Reshaping a minibinder against dCTP deaminase

The surface we want to cover is a patch of strands and loops on the dUMP-forming dCTP deaminase. It offers hydrophobic side chains, exposed backbone and a scattering of charges. Our binder has 94 residues and meets it mainly through its second and third helices and the loop between them.

Here is the target: MVLSDRTIRELVSAGKIVIDPLNEADIQPASVDLHLDAKFLVFRNSRYPYIDVRQKQDLTELVVIEGDNPFILHPGEFVLASTLERVALPNDIVARLEGKSSLGRLGLLIHSTAGYVDPGWDGHLTMELSNVANLPITLYFGMKIGQLSFLRLSTPADNPYGSQKLSSKYQGQAEPTASRFYKDFER

And here is the starting binder: RPTRAELERRQRRLFRRYKRLRRRAERLLARYPNISPFHRRIIRRIIRRVSRFIDFVERLADPSLVNRTNLNRDETEHNDHERLLAQVRAEIEQ

Here is the predicted structure of the unmutated complex.
């Protein structure tokens, strides 16, 4: 059952759903608008001739936009980004991250797989931004980038994502490998 | 903090480096008509990526799109492609 704005407000007020920051204007009839953070993982596409799914490869670099300066997403480019908002879900609610149709009509896709957020999740959400247009797309810190709808489970999850504290430690926009890669390259 | 003029000078210098890199990649294709399809694809990809940056700069009408973060990123991308082209050239010429 998809949650209405009334139920979303009730659960946020009760502390059962966390969305931080949250402005009243972001609450829509059946969803919550989410905004783009300043941090991007950019793929260093020339570092390797191809991606080998069997190998751990140092594929990305952190890029942080400053102030009102845009990030330029070029045609055919794929980057990882994060929501400005931290989202936490109880054990009986799953959420879906969806793009905005107005951005989709410009050729900006915000995920390439199912955008489900598991019950018990706590963290910022990673977005998989693709420019499928033939023109560069400007992206700005704090712009509306997507929306989150919520579904109540028939019963609470037996094994909620919240018990996966190791996943929470490694979630976010930057792969924690920057510190782990440092250790891997000590020779 | 860099001035607008300093950012624009940096962009102009980087644009010239991109054009030079494209010429080097194009000359490599012309010089070695018998390279493997694998190496040919990599060089053509470099040319495409570099050309899109050149086209973007040539069409740039909004100076706010020239900023330190994007210039740093564009320079890193140039250097990565330059390194990859040099590696491919060495493999072809061995």
């Amino acid at each position: 059952m998809v949650l209405s704005d009334r139920t979303i407000r009730e659960l946020v007020s009760a502390g059962k759903i966390v969305i931080d920051p949250l402005n009243e204007a972001d609450i829509q009839p059946a969803s919550v608008d989410l905004h783009l953070d300043a941090k991007f993982l950019v793929f260093r596409n020339s570092r390797y001739p191809y991606i080998d799914v069997r190998q751990k490869q140092d594929l990305t670099e952190l890029v942080v936009i400053e102030g009102d300066n845009p990030f330029i997403l070029h045609p055919g480019e794929f980057v990882l980004a994060s929501t400005l908002e931290r989202v936490a879900l109880p054990n009986d609610i799953v959420a879906r991250l969806e793009g905005k149709s107005s951005l989709g009509r410009l050729g900006l896709l915000i995920h390439s797989t199912a955008g489900y957020v598991d019950p018990g999740w706590d963290g910022h959400l990673t977005m998989e931004l693709s420019n499928v247009a033939n023109l560069p797309i400007t992206l700005y810190f704090g712009m509306k980038i997507g929306q989150l709808s919520f579904l109540r489970l028939s019963t609470p999850a037996d094994n909620p994502y919240g018990s996966q504290k190791l996943s929470s430690k490694y979630q976010g926009q930057a792969e924690p490998t920057a510190s782990r890669f440092y250790k891997d390259f000590e020779r | 903090r860099p001035t607008r003029a300093e950012l624009e000078r940096r962009q102009r210098r980087l644009f010239r480096r991109y054009k030079r890199l494209r010429r080097r990649a194009e000359r490599l294709l012309a010089r070695y008509p018998n390279i493997s399809p694998f190496h040919r694809r990599i060089i053509r990809r470099i040319i495409r990526r570099v050309s899109r940056f050149i086209d973007f700069v040539e069409r740039l009408a909004d100076p706010s799109l020239v900023n330190r973060t994007n210039l740093n990123r564009d320079e890193t991308e140039h250097n990565d492609h330059e390194r990859l082209l040099a590696q491919v050239r060495a493999e072809i010429e061995q």

Every structure and outcome I describe comes from computation, with nothing measured in a laboratory. Each step makes swaps in the binder and is compared with the baseline, the best design so far.

Step 1. We alter the binder by N to S at position 67 and R to E at position 68. N67 rests against target N69, and R68 forms a salt bridge with target E66. The predicted grip stays about as it was. S67 keeps its neighbor, E68 finds no steady partner, and binder T69 loses its hydrogen bond to the target's V64 backbone. The bridge seems dispensable, but we keep the baseline.

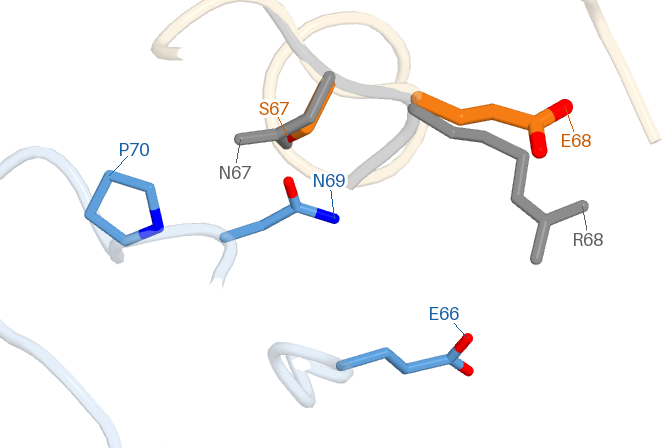
N to S at position 67 and R to E at position 68, with old side chains gray, new ones orange, and target E66, N69 and P70 blue. Only one of the repeated predictions is pictured each time, with dashes for its possible hydrogen bonds; some don't hold up in repeat predictions, and the text doesn't count them.

Step 2. Next come R to Y at position 49 and N to L at position 70. R49 grazes target N45, while N70 hydrogen-bonds to the target's P70 backbone. With these swaps, predicted affinity falls. The binder cannot be placed reliably, so I have no new contacts to describe. Leucine's side chain cannot make that hydrogen bond, which may contribute.

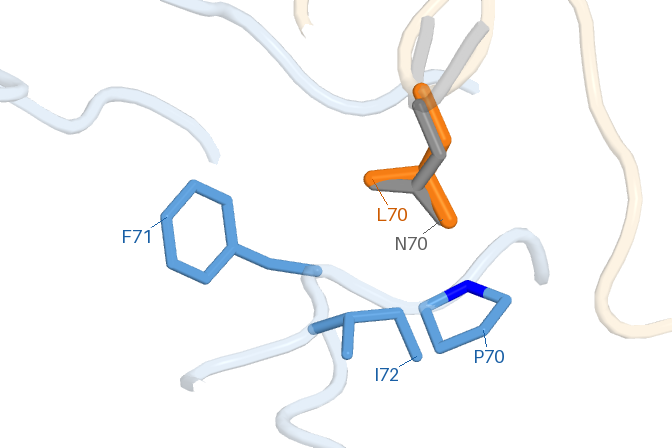
N to L at position 70, with target P70, F71 and I72.

Step 3. On helix 3, we try H to L at position 81 and L to Y at position 84. H81 brushes target S46, and L84 sits against it. I'd call this pair neutral for predicted binding. The new residues touch S46 much as the old ones do, suggesting that tyrosine's extra bulk finds nothing more to hold.

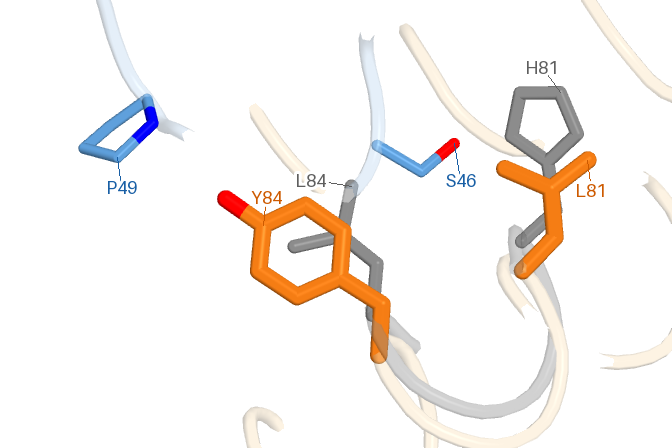
H to L at position 81 and L to Y at position 84, with target S46 and P49.

Step 4. Now take I to Y at position 42 and N to T at position 67. I42, on helix 2, has no lasting target contact, and N67 leans on target N69. In this variant, the modelled hold is essentially unchanged. Y42 finds no partner and T67 still meets N69, so that contact apparently accepts several small, neutral side chains.

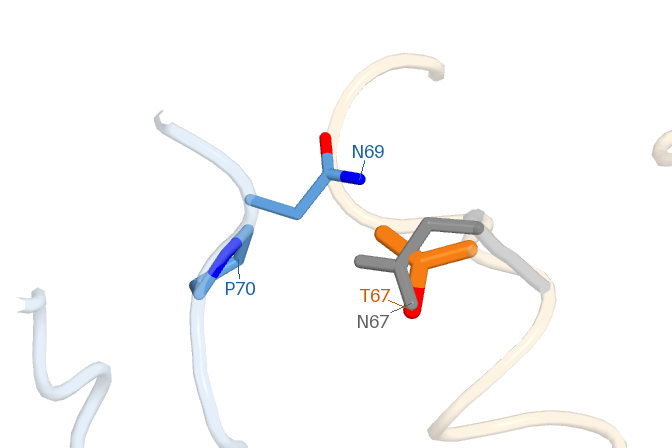
N to T at position 67, with target N69 and P70.

Step 5. The binder is altered by R to E at position 49 and D to Y at position 74. The old residues only skim target N45 and H74, respectively. The predicted grip tightens, and this becomes our baseline. E49 now lies against N45 and Y74 against H74, each with a hydrogen bond. Turning glancing contacts into close ones probably helps, though I cannot divide the credit. Meanwhile, binder L65 eases off target P70, binder T69 loses its backbone bond, and the binder's E77 sits close to the target's own E77.

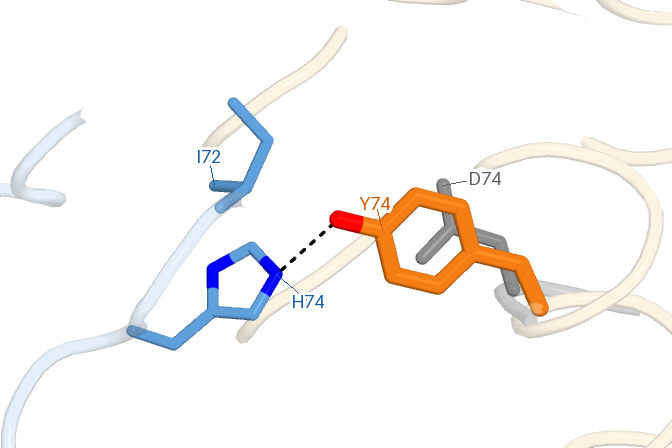
D to Y at position 74, with target I72 and H74.

Step 6. We try L to P at position 65 and Y to L at position 74. L65, in the loop, lightly touches target P70, while Y74 bonds to target H74. With this pair, computed affinity falls sharply. No trustworthy arrangement of the complex emerges. Proline may distort the loop, and leucine lacks tyrosine's ring and hydroxyl, but these explanations are conjecture.

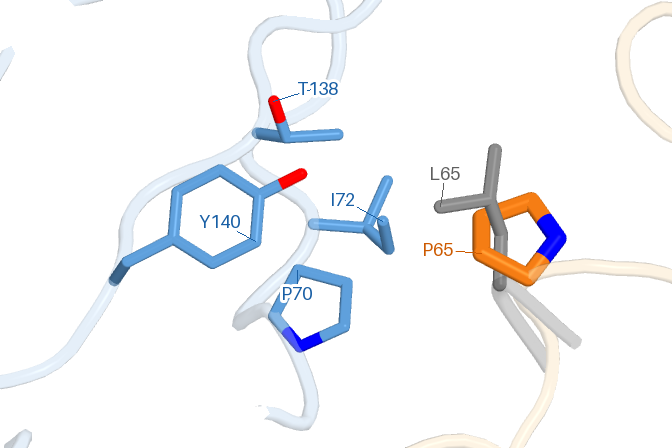
L to P at position 65, with target P70, I72, T138 and Y140.

Step 7. Consider K to R at position 19 and T to A at position 69. K19, on helix 1, makes no steady target contact, and T69 now only brushes target V63 through E66. I'd call these swaps neutral for predicted binding, and we carry neither forward. R19 remains unengaged and A69 grazes target V64 and I65, so there is probably little here to lose.

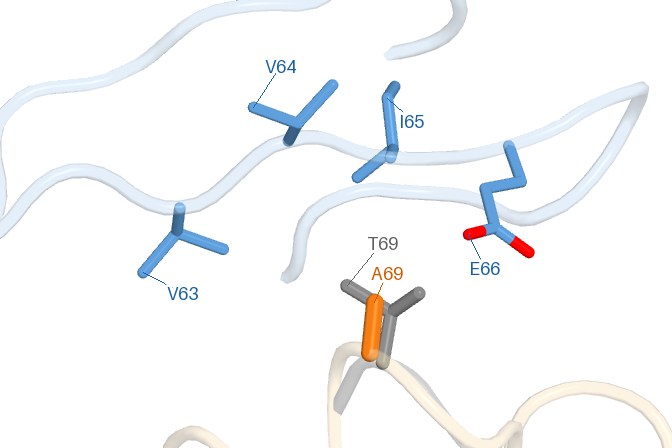
T to A at position 69, with target V63, V64, I65 and E66.

Step 8. Next are E to L at position 8 and E to Q at position 77. E8, on helix 1, has no stable target partner. Binder E77 forms a salt bridge with target R44 but lies near the negative target E77. In this variant, the predicted hold is stronger, giving a new baseline. L8 stays unengaged, and Q77 just skims target V42 and E77. Binder R52 settles against target G76, and binder N67 and T69 gain hydrogen bonds to the target backbone. Relief of repulsion plausibly outweighs the lost bridge, although neither swap is tested alone.

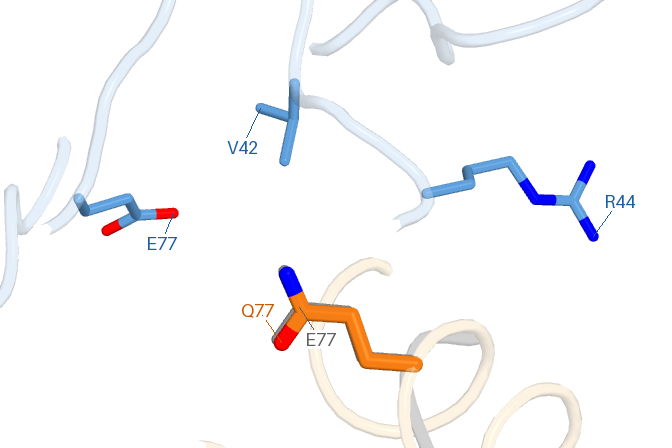
E to Q at position 77, with target V42, R44 and E77.

Step 9. We alter the binder by I to T at position 46 and R to M at position 73. I46 grazes target S46. R73 lies across target V63 and F71, hydrogen-bonds to the I72 backbone and pairs with target E77. The modelled grip loosens. T46 loses touch, while M73 meets target V42, V63 and F71 without arginine's polar bonds. Hydrophobic packing alone seems a poor substitute.

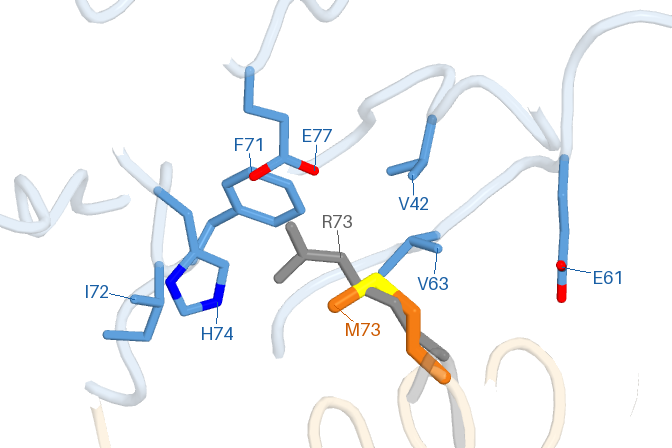
R to M at position 73, with target V42, V63, F71, I72 and E77.

Step 10. Now we make R to I at position 45 and N to D at position 67. R45 hydrogen-bonds to the backbone of target N45, and N67 to that of target P70 while touching N69. With these swaps, expected affinity falls. I45 disengages, and D67 bonds to N69 in place of P70. The lost backbone bonds may explain it, since neither new side chain normally donates a hydrogen bond.

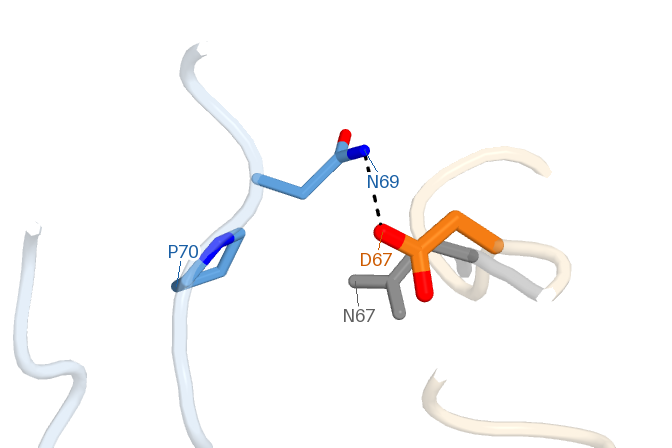
N to D at position 67, with target N69 and P70.

Step 11. Take F to Q at position 38 and D to L at position 80. F38 scarcely reaches target P49, whereas D80 forms a salt bridge with target R44. I'd call this pair a heavy loser for predicted binding. Q38 has no steady partner, and L80 touches R44 without answering its charge. I suspect the missing bridge matters most.

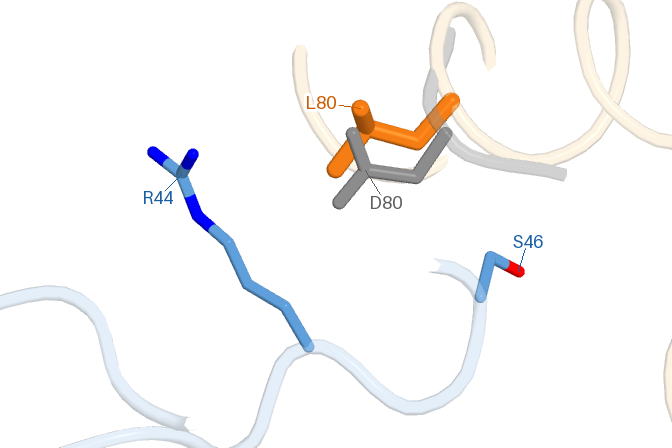
D to L at position 80, with target R44 and S46.

Step 12. We try T to V at position 69 with Y to L at position 74. T69 bonds to the target's V64 backbone and touches I65, while Y74 engages target H74. In this variant, the computed hold is weaker. V69 shifts onto target E66, and L74 hardly reaches H74. Each swap removes a hydrogen-bonding hydroxyl, so either could be responsible.

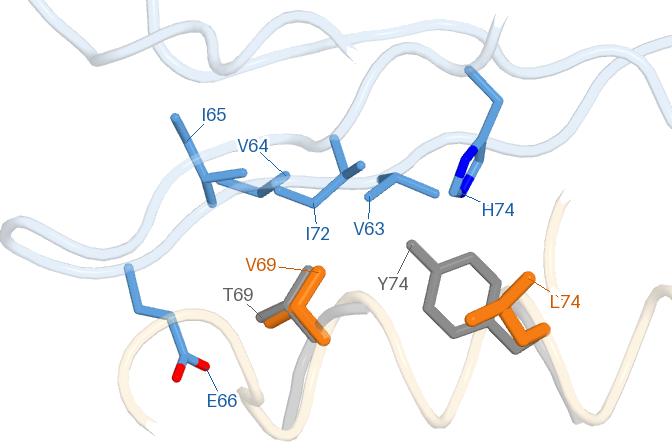
T to V at position 69 and Y to L at position 74, with target V64, I65, E66 and H74.

Step 13. The binder is altered by Y to K at position 74 and L to V at position 84. Y74 lies against target H74 and bonds to it, and L84 rests on target S46. The predicted grip slackens. V84 keeps its contact, and K74 still touches H74 while gaining a salt bridge with target E77. That apparently cannot repay the loss of tyrosine's hydrogen bond and of some helix 2 contacts with target N45.

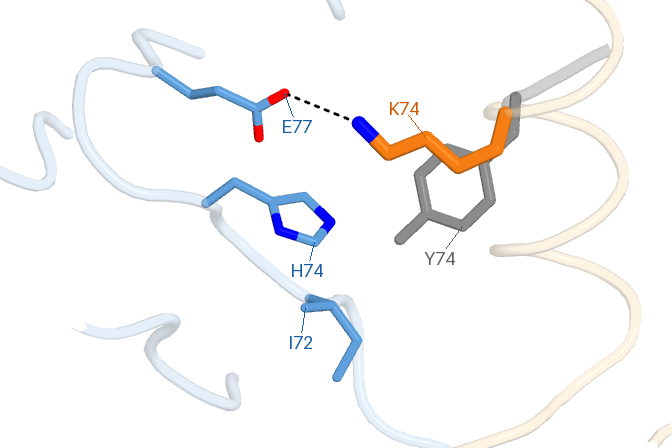
Y to K at position 74, with target I72, H74 and E77.

Step 14. Next come E to L at position 49 and R to D at position 73. E49 bonds to target N45, and R73 engages target V63, F71, I72 and E77. With this pair, predicted affinity drops steeply. L49 touches N45 without bonding. D73 keeps V63 and pairs with target R44, but abandons F71, the I72 backbone and E77. A short acid probably cannot cover the ground that arginine spans.

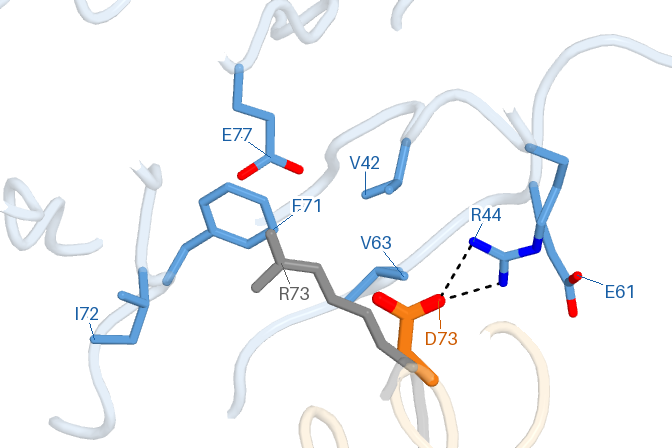
R to D at position 73, with target R44, V63, F71, I72 and E77.

Step 15. Consider F to L at position 56 and H to N at position 81. F56, on helix 2, nestles against target I72, H74 and P136. H81 by now presses on target S46 and hydrogen-bonds to it. I'd call these swaps losers for modelled binding. L56 keeps the same neighbors, N81 keeps only the hydrogen bond, and binder N67 loses its backbone bond. The smaller side chains may fill the interface less snugly.

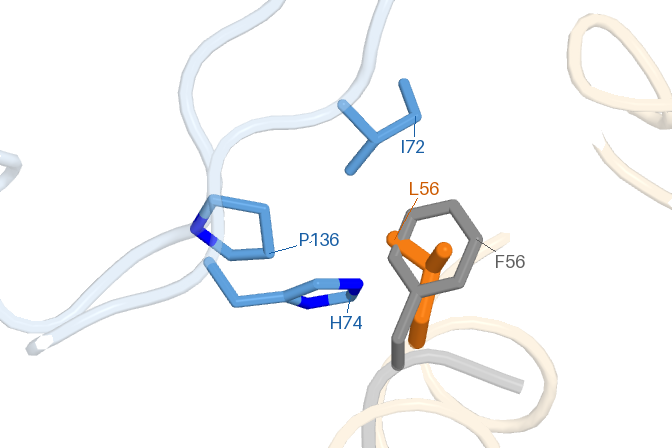
F to L at position 56, with target I72, H74 and P136.

Step 16. Now we make N to M at position 70 and Y to S at position 74. N70 bonds to the target's P70 backbone, and Y74 to target H74. In this variant, the predicted hold is weaker. M70 merely brushes target I72, S74 has no lasting contact, and binder N67 also loses its bond to P70. Likely, methionine lacks the necessary donor and serine the reach.

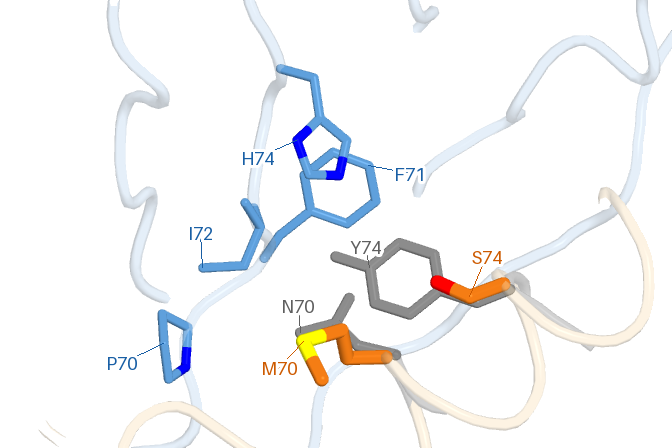
N to M at position 70 and Y to S at position 74, with target P70, I72 and H74.

Step 17. We alter the binder by N to D at position 34 and T to A at position 69. N34, in a loop, has no steady target contact, while T69 bonds to the target's V64 backbone and touches I65. The predicted grip tightens, and both swaps enter the baseline. D34 stays unengaged, A69 keeps I65 without the bond, and binder R73 gains target V42. Alanine may let helix 3 settle closer, but it brings no gain in step 7, on another baseline with another partner swap. The contacts leave the cause uncertain.

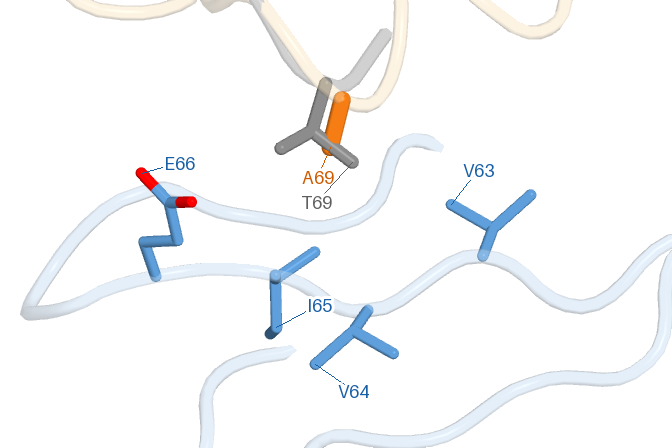
T to A at position 69, with target V63, V64, I65 and E66.

Step 18. We try R to M at position 45 and R to M at position 73. R45 bonds to the target's N45 backbone. R73 covers target V42, V63 and F71 and bonds to target I72 and E77. With these swaps, computed affinity falls a long way. M45 rests on N45 and M73 keeps the hydrophobic contacts, but their backbone bonds and the salt bridge vanish. The arginines' charged tips seem to be what we miss.

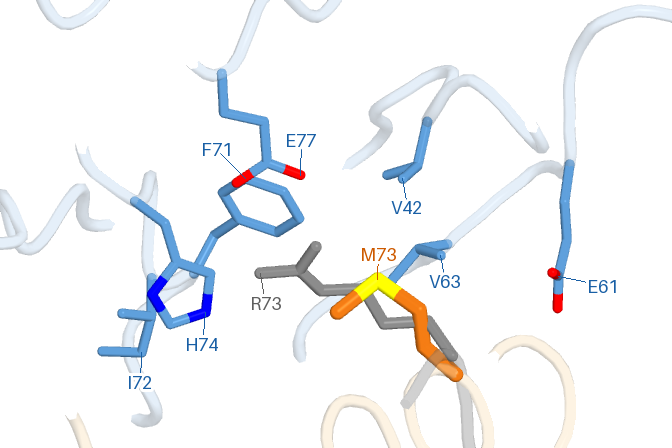
R to M at position 73, with target V42, V63, F71, I72 and E77.

The best design is therefore the one from step 17, which carries L8, D34, E49, A69, Y74 and Q77 from steps 5, 8 and 17. It is predicted to bind far better than the start, and its interface is modelled with confidence.

Here is its sequence: RPTRAELLRRQRRLFRRYKRLRRRAERLLARYPDISPFHRRIIRRIIREVSRFIDFVERLADPSLVNRANLNRYETQHNDHERLLAQVRAEIEQ

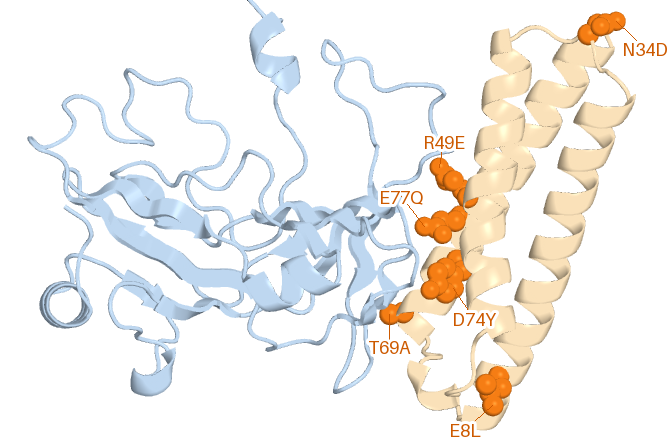
The final complex, with the target pale blue, the binder pale orange and the side chains that differ from the start as orange spheres.

So what does this target want? Since the swaps come in pairs, my reading of any single position is an inference. On helix 3, the predictions favor arginine at position 73, where it can lie across target V42, V63 and F71 while bonding to the I72 backbone and E77. They favor tyrosine at 74 against target H74, an acid at 80 facing target R44, and a neutral residue at 77 near the target's E77. Small hydrogen-bond donors at binder positions 67 and 70 suit the target's P70 backbone, and alanine suffices at 69. Binder H81 and L84 cover target S46, with some room for substitution.

On helix 2, the predictions favor phenylalanine at 56 against target I72, H74 and P136, with arginine at 45 and glutamate at 49 hydrogen-bonding to target N45. They discourage methionine or aspartate at binder position 73, leucine, lysine or serine at 74, and purely hydrophobic replacements at 45, 70 and 80. Above all, they favor side chains that both fit closely against this surface and satisfy its polar groups.